Designing a nanobody against a Deinococcus N-acetyltransferase domain-containing protein

Target sequence: MYVGFLASTQGGEVVAGAGLLVLEWGPSRGDPQPYRARVVNIWTHPDWRRQGLAREGVLACLDAARQRGVTRLSLGTTAAAQGLYASLGFRGSATEMTLVL

Starting nanobody, numbered sequentially along the chain: QVQLVESGGGSVQAGGSLRLSCAASGSTFSNYLMGWYRQAPGKQRELVAAILSAGTTDYADFVKGRFTISRDNAKNTVYLQMNSLKPEDTAVYYCKARRWSTGVGSASAPYWGQGTQVTVSS

All structures and binding outcomes here are computed, and none has been confirmed by measurement.

Problem: How does the starting nanobody respond to R98L and S101E in its CDR3 loop?

Solution: The mutant is a far poorer predicted binder and cannot be placed on the target with confidence. Originally, binder R98 lies against target L53 and forms a salt bridge with target E56, while binder S101 makes a backbone hydrogen bond with target L6. Leucine cannot form that bridge, and glutamate adds negative charge, so electrostatics may be responsible. The starting design remains the current lead.

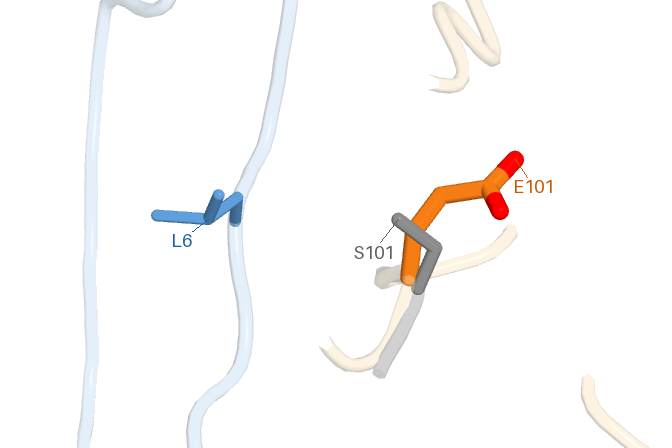
S101E near target L6, with the old side chain gray, the new one orange and target residues blue. Here and below, any dashes link polar atoms that lie close in one sampled model; only those that persist from model to model count as bonds in the text.

Problem: What happens with L52A in CDR2 and S106E in CDR3?

Solution: Predicted affinity increases, and this mutant becomes the current lead. Binder L52 rests on target L59, A60 and D63, whereas alanine keeps only D63. Binder L47, T56 and D58 gain contacts with target R55, L59 and L88, respectively, although binder R98 loses some packing. The smaller residue may let CDR2 settle against the target helix. Binder E106 only grazes target S8, but its contribution cannot be separated out.

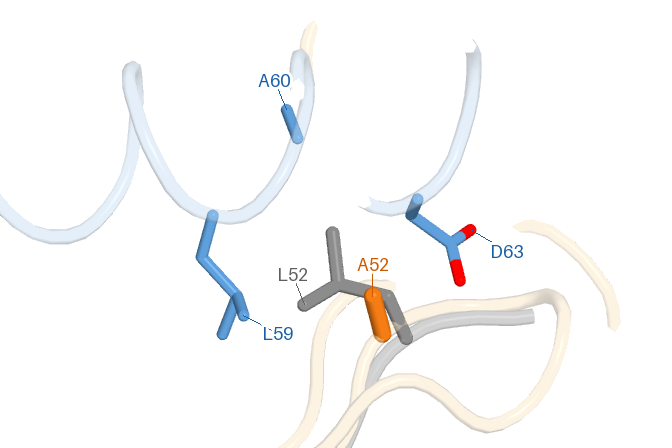
L52A beside target L59, A60 and D63.

Problem: What do S101M and S108I do in CDR3?

Solution: They are predicted to destabilize the complex and are dropped. Binder M101 keeps the backbone bond to target L6. Binder S108, however, hydrogen bonds with target L6 and S8 in the current lead, and isoleucine merely brushes target S8 and T9. Placing a branched hydrocarbon against this polar strand edge is a plausible cause.

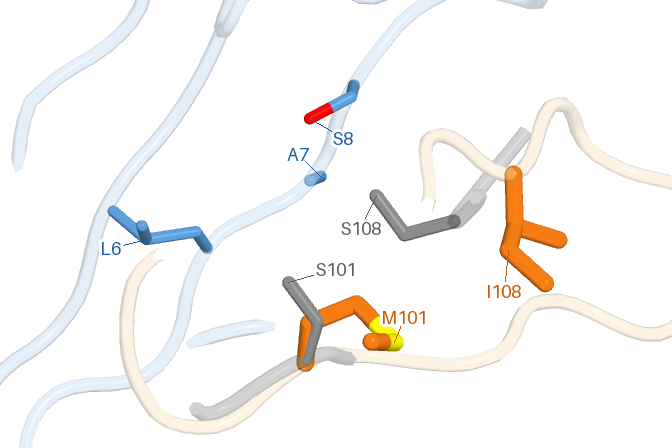
S108I and S101M with target L6, A7 and S8.

Problem: How does CDR2 take A54L with Y59K?

Solution: Predicted affinity decreases, so the current lead stays. Leucine keeps binder A54's backbone bond to target D63 and extends its packing from target Q67 to D63 and R66. Yet binder G55 and T56 lose their backbone bonds to D63, suggesting that the loop's polar grip matters more than added surface. Binder position 59 hardly reaches target R55 as either residue.

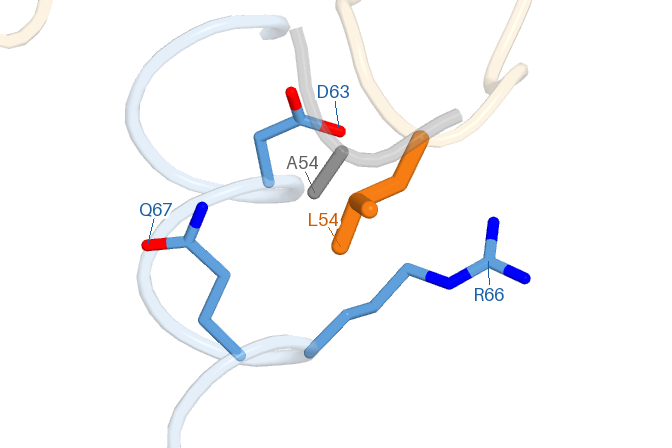
A54L beside target D63, R66 and Q67.

Problem: What about A54Y with T57N?

Solution: This mutant is a poorer predicted binder and is set aside. Binder Y54 keeps the backbone bond to target D63, leans on that residue and adds a hydrogen bond to target Q67. Binder position 57 stays marginal to target L59, while binder D58 loses contact with L59. These shifts do not clearly explain the decline.

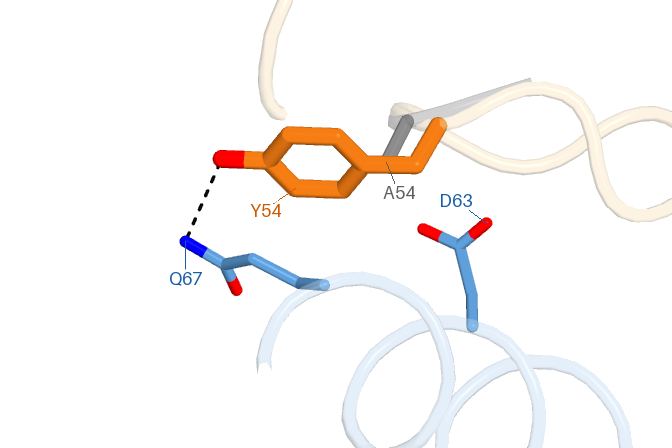
A54Y with target D63 and Q67.

Problem: What follows from T56R and R98P?

Solution: The pair is predicted to be severely damaging, with no reliable bound arrangement, and is discarded. In the current lead, binder T56 hydrogen bonds with target D63 and R66, and binder R98 bridges to target E56. Arginine at 56 would bring bulk and like charge near target R66. Proline at 98 removes the bridge and constrains the backbone. Either could account for the loss.

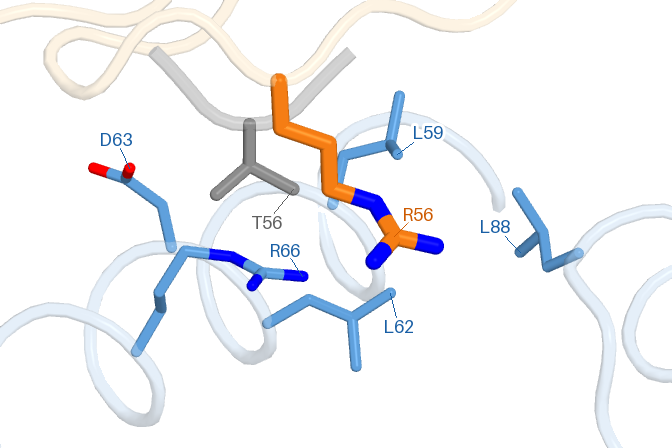
T56R among target L59, L62, D63, R66 and L88.

Problem: How do E106K and S108T affect the complex?

Solution: They are predicted to be tolerated, without displacing the current lead. Binder position 106 only skims target S8 with either charge. Binder T108 makes fewer hydrogen bonds than serine but keeps one to the backbone of target S8. Unlike isoleucine, threonine retains a hydroxyl, which may be enough here.

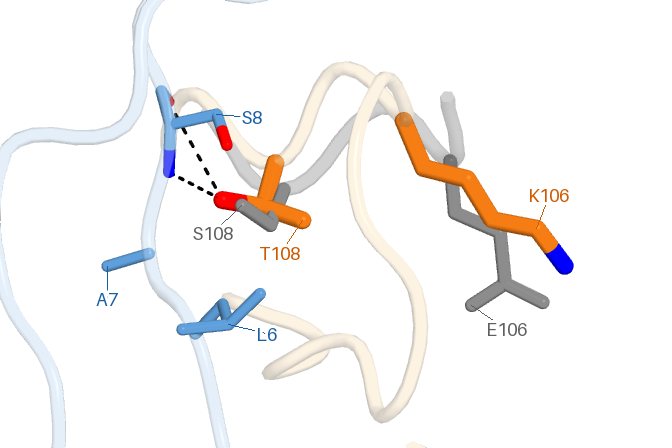
S108T and E106K near target L6, A7 and S8.

Problem: What is the effect of A52G and K96S?

Solution: Predicted affinity decreases sharply, and neither change is kept. Binder K96 forms a salt bridge with target E56, whereas serine has no stable partner. Glycine gives up binder A52's packing against target D63, and binder T56, R98 and S108 each lose hydrogen bonding. The missing positive charge is a likely cause, though glycine may also loosen CDR2.

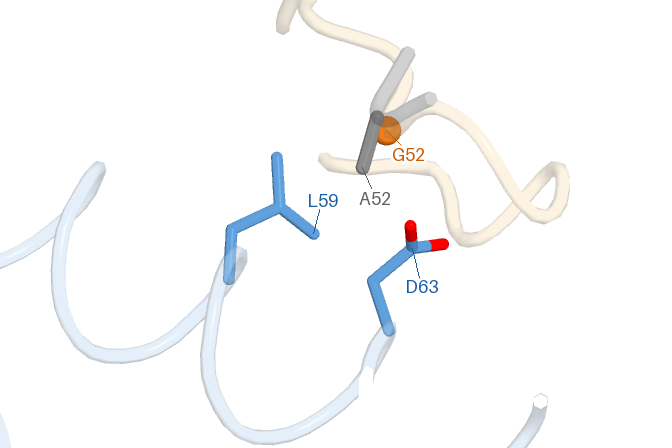
A52G next to target L59 and D63.

Problem: How does the nanobody fare with A54D and D58E?

Solution: It is a much poorer predicted binder, with no trustworthy pose, so the current lead stands. Binder A54 bonds to target D63 through its backbone, and an aspartate there could repel that acid. Binder D58 bridges to target R55 while lying against target L59 and L88. Glutamate preserves the charge, but its extra length may fit badly.

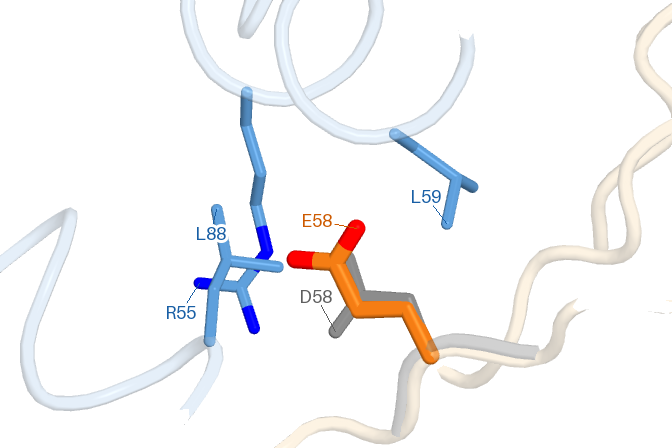
D58E laid onto the earlier design's pose, with target R55, L59 and L88.

Problem: What comes of G103R and A109G in CDR3?

Solution: They are predicted to be advantageous, and the mutant becomes the current lead. Binder R103 just reaches target L6, where glycine had no lasting contact, and G109 gives up alanine's packing on target T9 and Q10. Elsewhere, binder R98 leaves target A7 and S8 to lie against target L53 and E56, and binder A52 meets target L59. The benefit may come from loop repositioning, since neither new residue makes much contact.

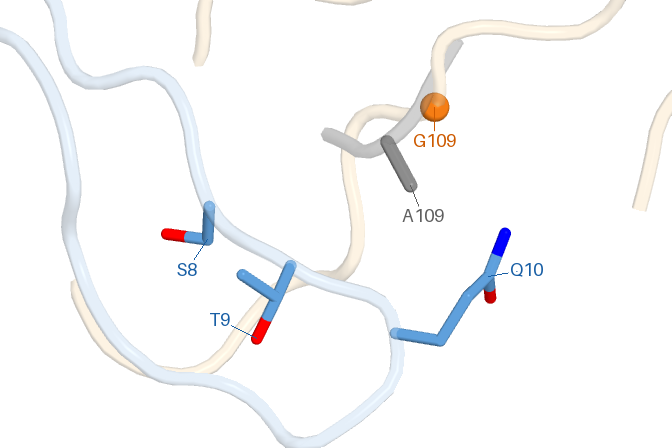
A109G near target S8, T9 and Q10.

Problem: What happens when V104P and A107P put prolines into CDR3?

Solution: Predicted affinity is essentially unchanged, so they are not adopted. Binder P104 sits more closely on target L6 than valine does, and P107 keeps alanine's contact with target Q10. Binder G105 gains a backbone bond to target S8. This stretch appears to accept rigid residues without profiting from them.

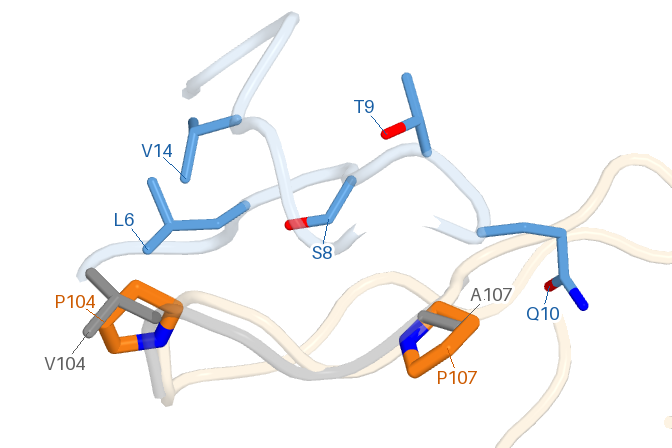
A107P and V104P with target L6, S8, T9, Q10 and V14.

Problem: How do S101N and T102S compare with the current lead?

Solution: They are predicted to be tolerated, and the current lead stays. Binder N101 loses the backbone bond to target L6, and S102 loses threonine's packing against target F5. Binder V104 and S108 pick up contacts with target V14 and S8, respectively, which may compensate.

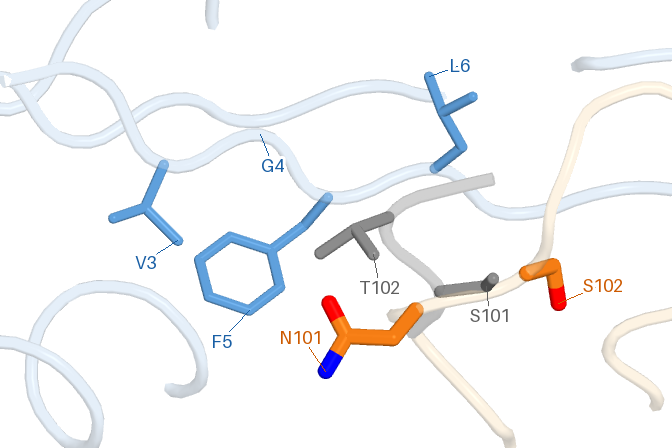
S101N and T102S along target V3, G4, F5 and L6.

Problem: What do D58L and Y111R bring?

Solution: The mutant is a poorer predicted binder and is dropped. Binder L58 touches target R55, L59 and L88 but cannot make aspartate's salt bridge to R55. Binder position 111 remains peripheral to target Q10. The lost bridge is a reasonable explanation, although CDR3 contacts also rearrange.

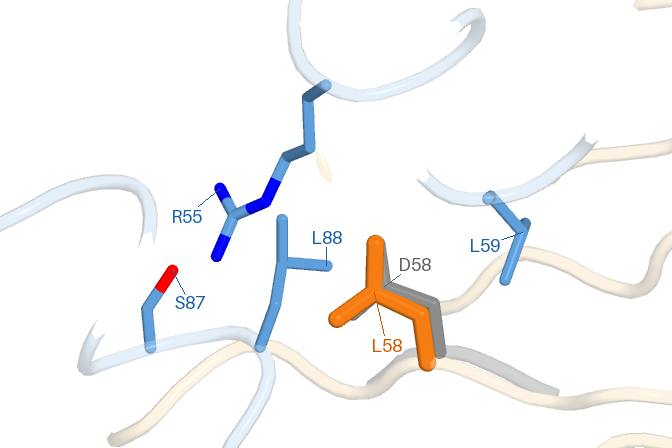
D58L among target R55, L59, S87 and L88.

Problem: What is the result of L33Y in CDR1 with A50P in CDR2?

Solution: Together they are predicted to destabilize the complex, and neither is carried forward. Binder Y33 covers target E56 and L59 as leucine does, and P50 presses on L59, which alanine scarcely reaches. However, binder L47, D58 and W100 lose packing with target R55, L59 and A60, respectively. Added bulk may push the neighbors off the helix.

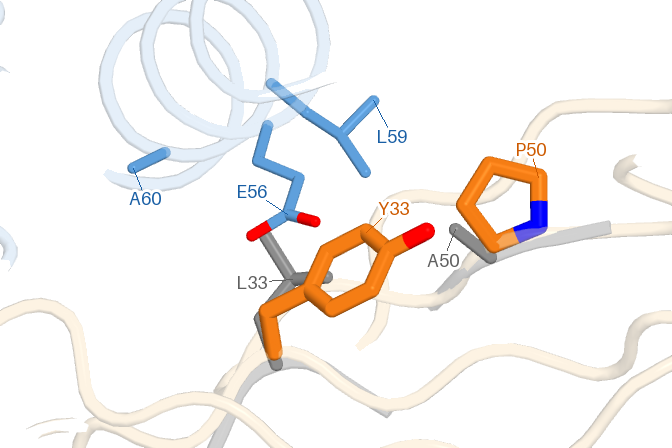
L33Y and A50P facing target E56, L59 and A60.

Problem: How does D58M perform alongside A107Q?

Solution: Predicted affinity decreases, leaving the current lead in place. Binder Q107 adds a hydrogen bond to the backbone of target Q10. Binder M58 lies against target R55, L59 and L88 but forfeits the salt bridge, and binder L47 loses contact with R55. As with leucine, hydrophobic contact seems a poor substitute for aspartate's charge.

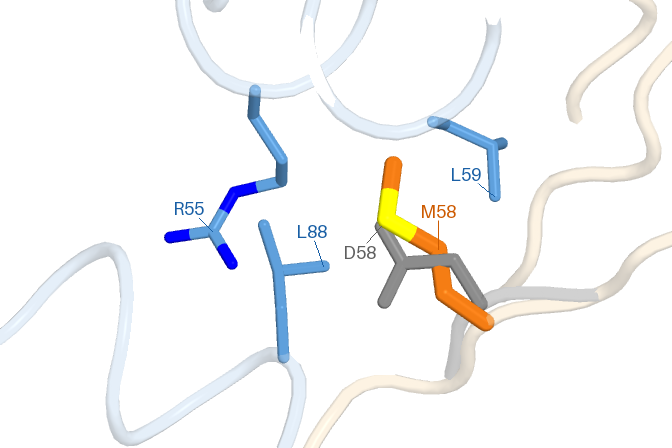
D58M with target R55, L59 and L88.

Problem: What if S101R accompanies T102S?

Solution: The pair is predicted to be neutral and is not kept. Binder R101 trades the backbone bond with target L6 for packing on target F5, while S102 lets go of F5. Together with the asparagine mutant, this suggests that the bond to L6 is dispensable.

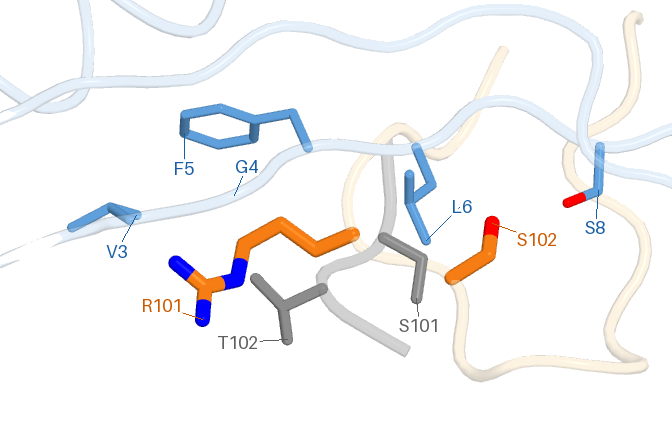
S101R and T102S near target V3, G4, F5, L6 and S8.

Problem: How do V104P and S108T behave together?

Solution: Predicted affinity holds about level, and so the current lead remains. Binder P104 again rests on target L6, though binder T102 slips off target F5. Binder T108 reproduces serine's packing on target A7 and its bonds to the backbone of target S8, consistent with either hydroxyl residue suiting this position.

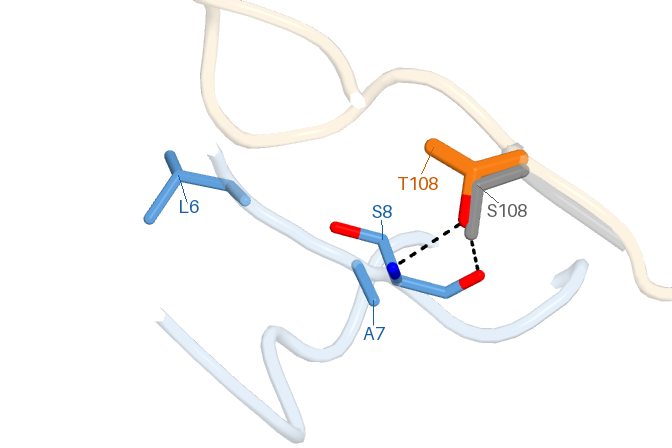
S108T against target L6, A7 and S8.

Problem: What is the outcome of L33V with T56N?

Solution: They are predicted to be highly damaging and are discarded. Valine, shorter than binder L33, hardly reaches target E56 and L59. Binder N56 touches only target L62, losing threonine's packing and its hydrogen bonds to target D63 and R66. Both changes weaken contact with the same helix, so either may drive the drop.

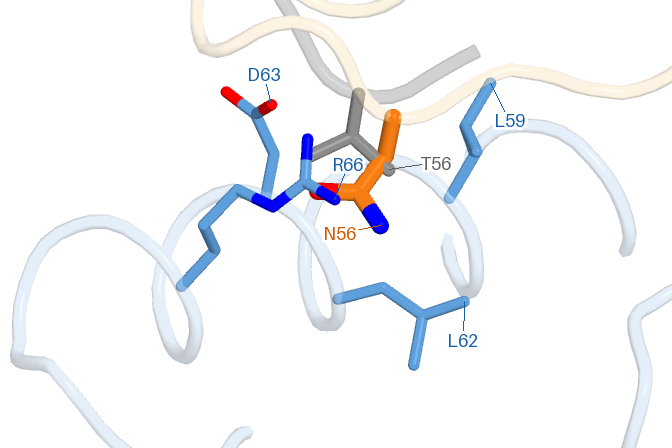
T56N beside target L59, L62, D63 and R66.

Problem: How does CDR2 respond to S53H and A54Y?

Solution: The changes are predicted to be tolerated, and the current lead is retained. Binder H53 loses serine's side-chain bond to target D63, but both new residues keep their backbone bonds to it, and Y54 rests on target D63 and Q67. Tyrosine can evidently fit here, so the earlier decline with A54Y may reflect T57N or the different lead.

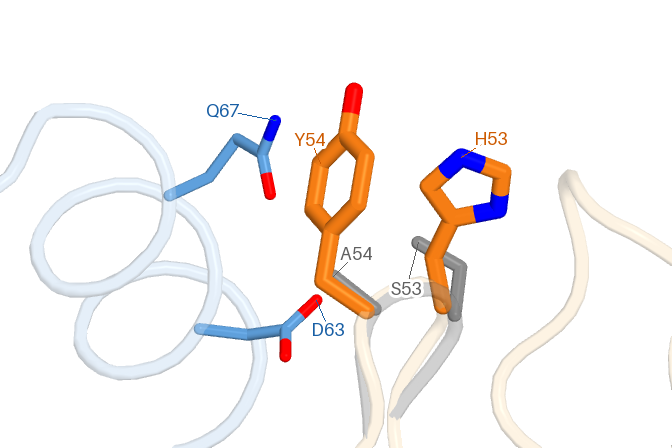
A54Y and S53H with target D63 and Q67.

The best design overall carries L52A, G103R, S106E and A109G. It is a better predicted binder than the start, and its interface is modelled with confidence.

Final sequence: QVQLVESGGGSVQAGGSLRLSCAASGSTFSNYLMGWYRQAPGKQRELVAAIASAGTTDYADFVKGRFTISRDNAKNTVYLQMNSLKPEDTAVYYCKARRWSTRVGEASGPYWGQGTQVTVSS

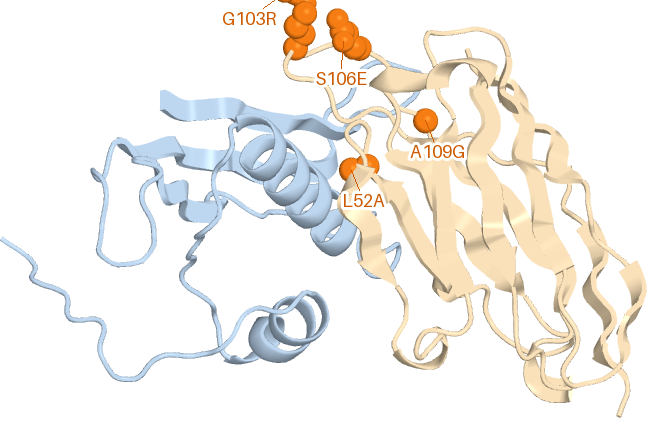
The whole final complex, with the target pale blue, the binder pale orange and side chains that differ from the start as orange spheres.

The predictions favor a binder that complements the charges along the target's helix, though paired changes make each residue's role an inference. Target E56 is met by positive side chains, binder K96 and R98, and target R55 by the short acid D58. Target D63 accepts backbone hydrogen bonds from binder residues 53 to 56, with T56 also bonding to target R66.

For packing, the predictions favor leucine at binder position 33 and alanine at 50 and 52, near target L59. Binder W100 sits between the helix and the strands around target F5, A7 and G17, but is never varied, so its importance is untested. Serine or threonine at binder position 108 suits the backbone of target S8. Binder positions 101, 102, 104, 106 and 107 accept some variety.

The predictions argue against removing the salt bridges, placing an acid beside target D63, replacing binder T56 with arginine or asparagine, or putting a hydrophobic residue at binder position 58 or 108. Added packing does not appear to repay the loss of these polar contacts.